# Mutating a minibinder against a Kurthia putative lipoprotein

The target is a putative lipoprotein from Kurthia.

Target sequence: MKKIIAFILFSQLFLLTACENTTIFSGESKDWKNKYVSSDNDQSGDFDLVIMYIGKEPAPAKINYEYSLANKFNRKAENLELKDNKVQFEKVACDDCGITEDSTIPFGIQYNNKSEIIELEPK

Starting binder: SFRERVRELRRELREIRREFREALRRGRRGLARIRLSVKFLRKLLIQLLRENGVEVDEELERRVRKPESEEEIEQSINEVEQLLEEFINQ

Folding the sequences together gives this model.
Amino acid sequence: MKKIIAFILFSQLFLLTACENTTIFSGESKDWKNKYVSSDNDQSGDFDLVIMYIGKEPAPAKINYEYSLANKFNRKAENLELKDNKVQFEKVACDDCGITEDSTIPFGIQYNNKSEIIELEPK
Amino acid sequence: SFRERVRELRRELREIRREFREALRRGRRGLARIRLSVKFLRKLLIQLLRENGVEVDEELERRVRKPESEEEIEQSINEVEQLLEEFINQ
Repeated sequence: MKKIIAFILFSQLFLLTACENTTIFSGESKDWKNKYVSSDNDQSGDFDLVIMYIGKEPAPAKINYEYSLANKFNRKAENLELKDNKVQFEKVACDDCGITEDSTIPFGIQYNNKSEIIELEPK
Repeated sequence: SFRERVRELRRELREIRREFREALRRGRRGLARIRLSVKFLRKLLIQLLRENGVEVDEELERRVRKPESEEEIEQSINEVEQLLEEFINQ
């Protein structure tokens, strides 16, 4: 009796651990290191985004960025301040921000009167 | 100087056009990157103009229209190039 109940409970635990899908993209230039992580399951979708300044010059006070998801949906922000050399977004809810691991994310940054495009590659 | 920066933007735009032609040859791979490159170069141009006292009104913004689709990329490159040439030749 107890051994059968434990086997059933153990089997149920395996069923609960399925259904999470996480895709990691990253890219680096001389001045920047960026990471985009999307996650979804049956209940929700979200993403993390880290934009980190790694340059040797003093960090820019403010940046503008824009990136393209799957050639159709762009996310952008302007006049963002860096804190500890980075801008970070965690678990931002998103209904339509999933991307497949067979593409890249072109990521644009404007800072200090210049700009860069960094391709974020799947990991 | 202003004129030197305008020439620098023109060189960057010529590189973007070259990359655009290559992307078309490779079956349209990387067009999203090219579109973003044009959008950011346009922003740099507008910033340069404002910093040098050039008024940026609706007429000028229409002439440097940002590409909203992949079909608009070449048109946007052409429009920005024409404007850069006008500033260089003045």

Every structure here, and every gain or loss in binding, is computed rather than measured.

## L44→S + E70→T

Binder L44, on helix 2, packs against target Q110, N113 and K114, while E70, on helix 4, only grazes target N71. Predicted binding is much weaker than for the starting binder, and no reliable pose emerges. Serine may be too short to cover the patch under L44, though the threonine could also contribute.

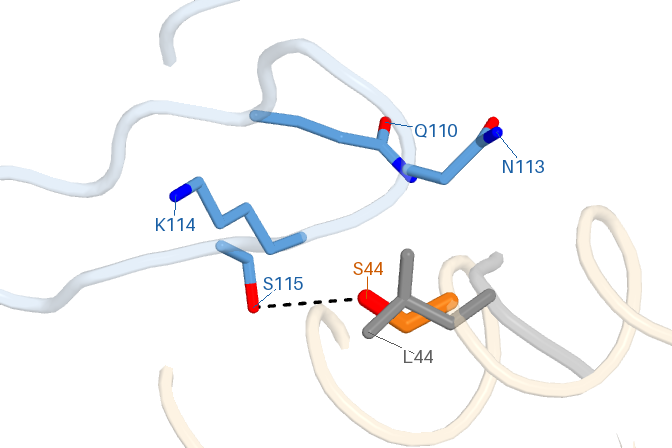
L44→S beside target Q110, N113, K114 and S115, with the old side chain gray, the new one orange and target residues blue. In every panel, a dashed line is a polar contact in that particular model; a bond that most other predictions lack is treated as absent in the text.

## R33→L + L36→I

On helix 2, R33 lies against target I117 and E119, and L36 against target E66 and P106. Predicted binding drops sharply, leaving the placement uncertain. Leucine removes a positive charge near an acid, and isoleucine branches closer to the backbone, so either could spoil the fit.

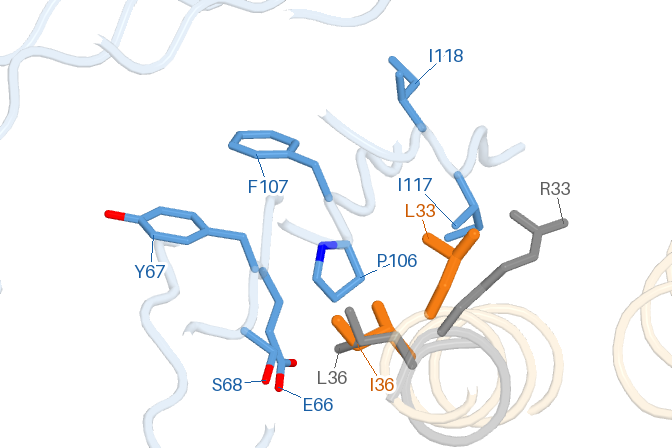
L36→I and R33→L near target E66, P106 and I117.

## R33→V + R35→E

R33 again starts on target I117 and E119, and R35 hydrogen-bonds to target N74. This design has weaker predicted binding and no dependable pose. Trading two positive charges for one negative probably suits this glutamate-bearing surface poorly.

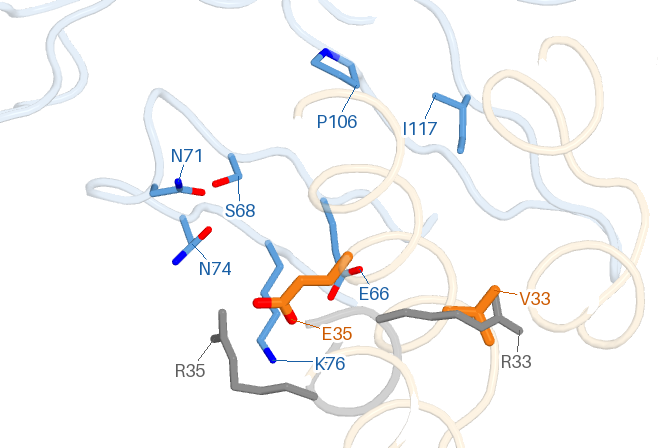
R33→V and R35→E near target E66, N74 and I117.

## S37→A + R50→E

Binder S37 just brushes target I117, and R50 has no consistent target contact. Predicted binding is stronger, so this becomes the parent.

Neither new residue adds a contact. However, binder F40 gains packing on target Y65 and I117 while losing I109, and binder K43 now rests on target Q110. Alanine favors helices more than serine does and may steady helix 2, but the pair's effects can't be separated.

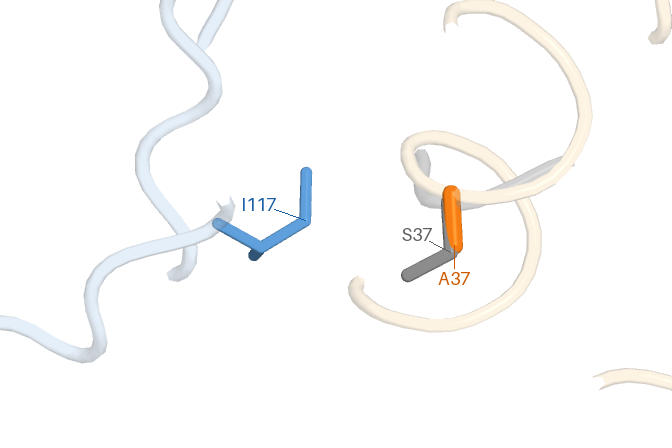
S37→A beside target I117.

## K39→R + E70→A

Binder K39 packs on and forms a salt bridge with target E66, close to the like charge of target K76. E70 lightly touches target N71. The pair weakens predicted binding.

R39 keeps the lysine's contacts, A70 makes none, and binder R35 loses its own salt bridge to target E66. The bulkier arginine may compete with R35 for that acid.

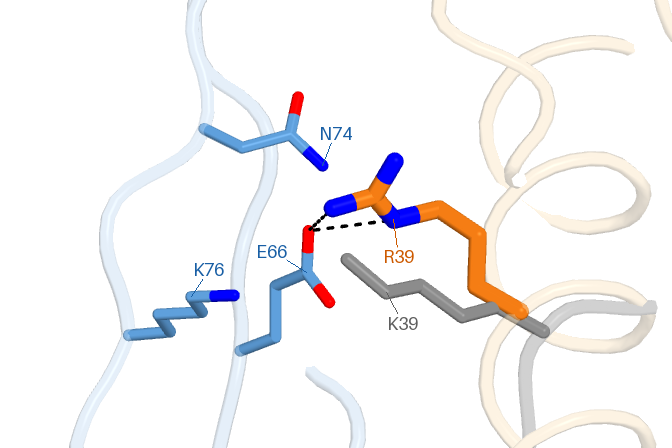
K39→R with target E66, N74 and K76.

## L41→N + Q47→E + K66→L

Binder Q47 hydrogen-bonds to target Q110 and N113. In the parent, neither L41 on helix 2 nor K66 in a binder loop touches the target consistently. Predicted binding comes out stronger, and all three mutations carry forward.

E47 keeps only the bond to Q110, N41 and L66 make no lasting contacts, and binder K43 stops packing on Q110. These contacts don't explain the gain.

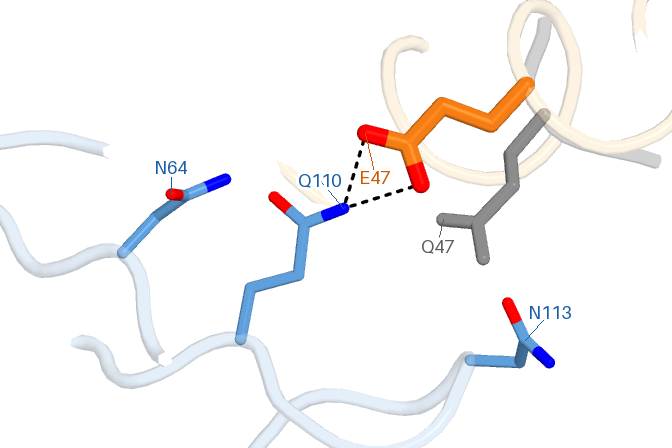
Q47→E with target N64, Q110 and N113.

## K43→L + L44→W

Binder K43 forms a salt bridge with target E78, and L44 covers target Q110, N113 and K114. The result is far weaker predicted binding.

L43 packs on Q110, while W44 packs on K114 and hydrogen-bonds to the N113 backbone. Binder F40 and E47 gain contacts, but the E78 bridge goes, along with binder R35's links to target E66 and N74 and K39's packing on E66. The large indole may shift the helix.

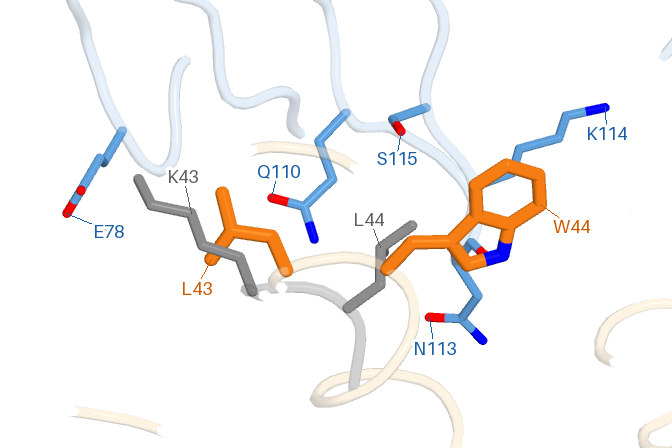
L44→W and K43→L with target E78, Q110, N113 and K114.

## A32→W + K43→N

Binder A32 skims target S68 and P106, and K43 pairs with target E78. Here predicted binding is weaker.

W32 packs on and hydrogen-bonds to target N71, but N43 hardly reaches Q110 and cannot replace the salt bridge. Binder R35 also loses target E66 and N74. The new loop contact apparently fails to make up for these losses.

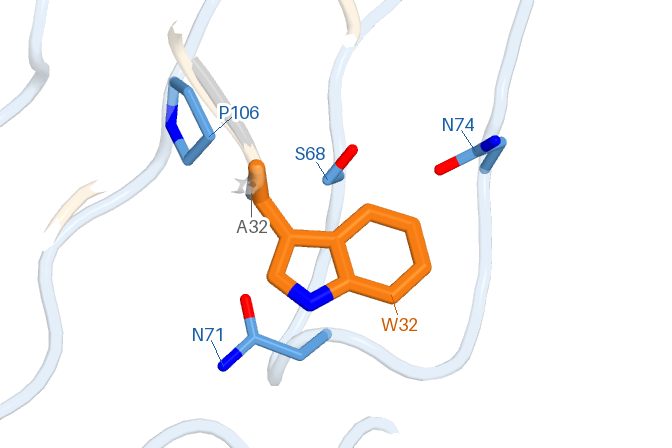
A32→W near target S68, N71, N74 and P106.

## R33→K + K39→S + E47→A

In this parent, R33 packs on target P106, I117 and E119 and forms a salt bridge with E119. K39 pairs with target E66, and E47 hydrogen-bonds to target Q110. Predicted binding is much weaker.

K33 still lies on I117 and E119 but loses the bridge despite its charge. S39 scarcely touches E66, A47 loses its contact, and binder K43 switches from target E78 to E66. Weakening three polar anchors along one helix is the likely cost.

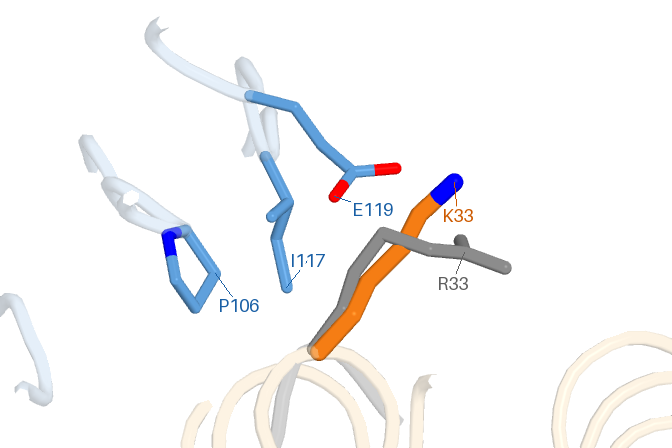
R33→K with target P106, I117 and E119.

## R35→F + F40→L + E51→R

Binder R35 bonds to target E66 and N74, F40 spreads over target E66, G108, Q110, S115 and I117, and E51 grazes target N113. Predicted binding falls steeply, with no trustworthy pose.

Glycine has no side chain, so G108 plausibly leaves a hollow that a flat ring fills better than leucine. The two charge changes may matter too.

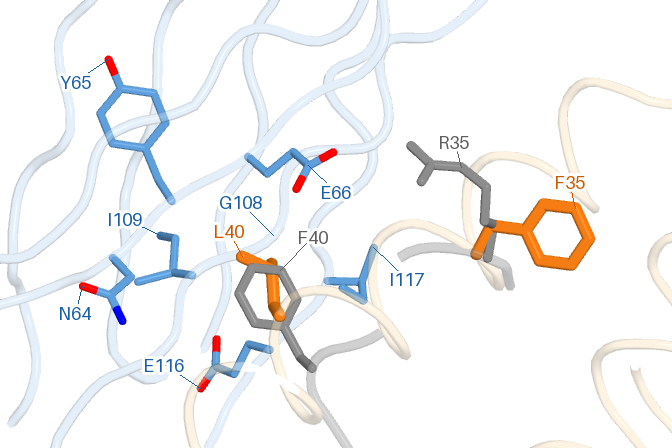
F40→L and R35→F overlaid on the parent's pose, near target E66, G108, I109 and I117.

## R33→N + E51→P

R33 spans target P106, I117 and E119, while E51 makes slight contact with target N113. Together the mutations make predicted binding far weaker.

N33 reaches only I117, P51 has no stable contact, and binder R35 loses both its partners. Asparagine lacks arginine's reach and charge, and proline may distort helix 2.

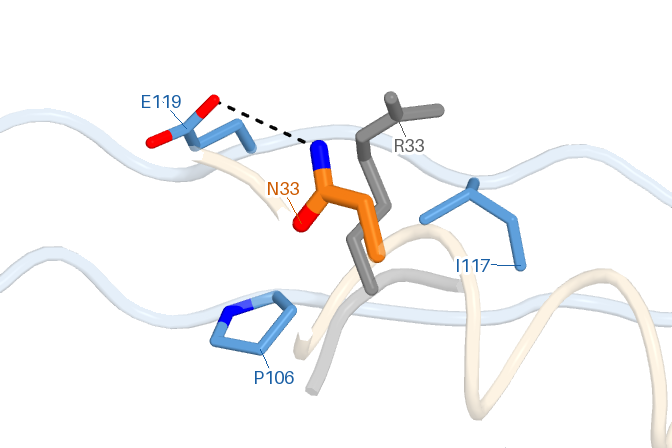
R33→N with target P106, I117 and E119.

## F40→S + L44→Y + E51→N

Binder F40 covers the patch around target G108, L44 sits on target Q110, N113 and K114, and E51 brushes N113. Predicted binding is much weaker, and the pose is unresolved. Serine probably leaves the central patch bare, while tyrosine may crowd position 44.

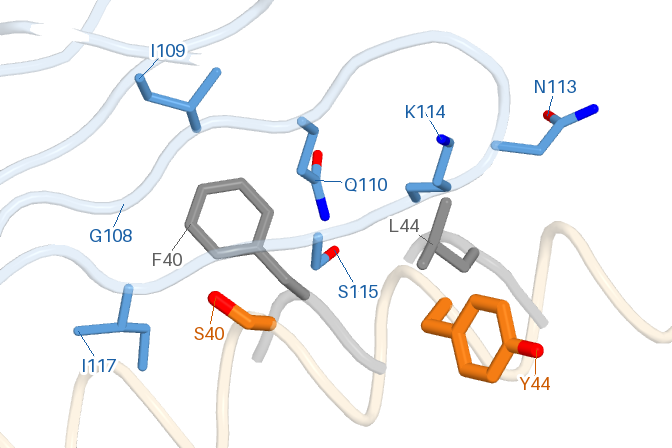
F40→S and L44→Y near target G108, Q110, N113, K114 and I117.

## R33→Y + K39→R

Both old residues form salt bridges, R33 with target E119 and K39 with target E66. This combination gives far weaker predicted binding.

Y33 preserves the packing on target P106, I117 and E119 but has no charge for the bridge, which suggests packing alone is insufficient. R39 keeps E66, and binder R35 again loses it, along with target N74.

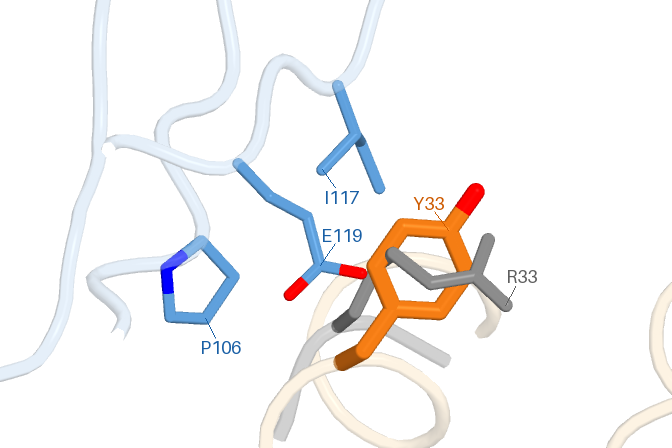
R33→Y with target P106, I117 and E119.

## R33→H + R35→K + L36→Y

R33 pairs with target E119, R35 with target E66 and N74, and L36 packs on target E66 and P106. Predicted binding weakens greatly, and no convincing pose is found. Histidine is short and mostly neutral, and tyrosine may overfill the leucine's space, though no single cause can be picked out.

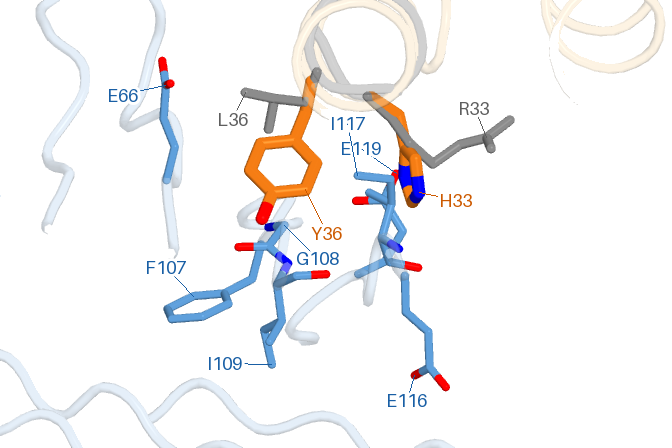
L36→Y and R33→H overlaid on the parent's pose, near target E66, F107, I117 and E119.

## R42→Y + L44→N

Binder R42, on helix 2, has no regular target contact, while L44 packs on target Q110, N113 and K114. Predicted binding is stronger, making this the new parent.

Y42 stays off the target. N44 still packs on N113 and K114, and adds hydrogen bonds to target Q110, S115 and the K114 backbone. Binder R5, on helix 1, and E47 gain bonds to N113. Asparagine is close to leucine in size, and its amide both donates and accepts hydrogen bonds, which probably suits this polar patch. The gain comes even though binder R35 loses E66 and N74, so those contacts seem dispensable.

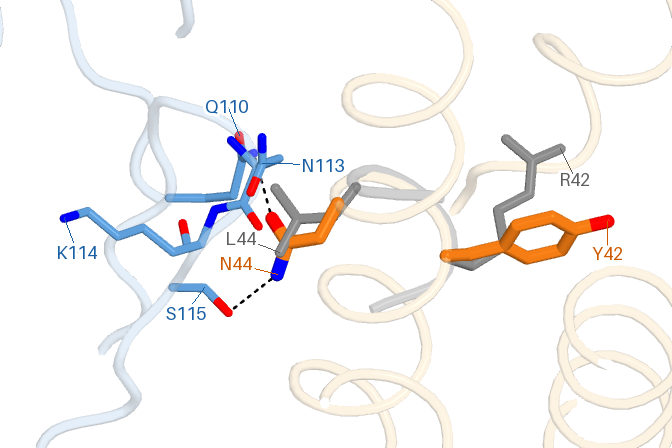
L44→N and R42→Y with target Q110, N113, K114 and S115.

## N44→L + E51→Q

N44 holds its three hydrogen bonds, and binder E51 now bonds to target N113. Predicted binding is weaker, so the parent stays.

Q51 keeps that bond, but L44 offers only packing, and binder R5 and E47 lose their added links to N113. Since Y42 remains, this points to N44 as the source of the preceding gain, although E51→Q prevents a clean test.

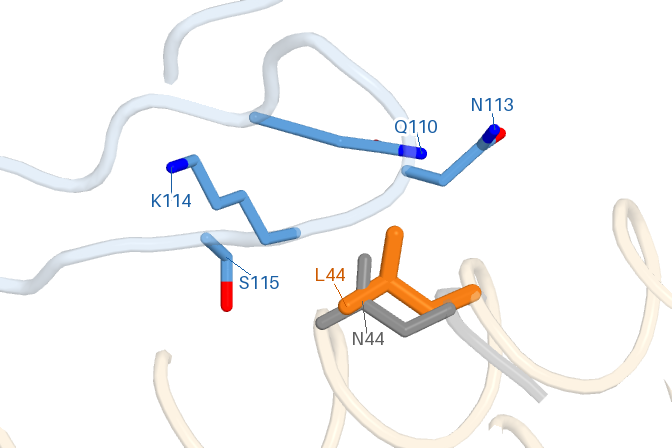
N44→L with target Q110, N113, K114 and S115.

## The resulting binder

The best design carries S37→A + L41→N + R42→Y + L44→N + Q47→E + R50→E + K66→L. Its predicted binding is far stronger than the starting binder's, and its interface is confidently modelled.

Final sequence: SFRERVRELRRELREIRREFREALRRGRRGLARIRLAVKFNYKNLIELLEENGVEVDEELERRVRLPESEEEIEQSINEVEQLLEEFINQ

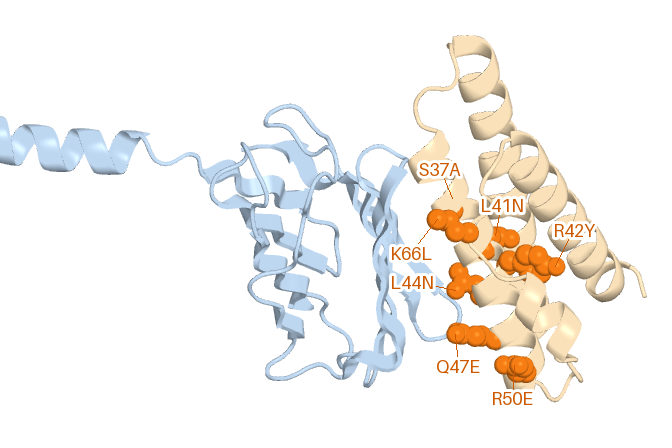
The whole complex, with the target pale blue, the binder pale orange and side chains that differ from the start as orange spheres.

## What this target wants

The predictions favor helix 2 lying across the target's strands, with nonpolar residues in the middle: F40 over target G108 and its neighbors, and L36 on target E66, P106 and I117. Positive charges flank them, with R33 reaching target E119 and K39 pairing with target E66.

Around target Q110 and the N113 loop, the predictions favor hydrogen-bonding side chains: a compact amide at 44, supported by binder E47, E51 and R5. Binder K43 packs on target Q110, and L66 ends up on target N74.

Every design that replaces R33, R35, L36, K39, F40 or K43 has weaker predicted binding, as do those with serine or a large aromatic at 44, or proline at 51. These are the changes the predictions argue against, bearing in mind that each was tested alongside other mutations.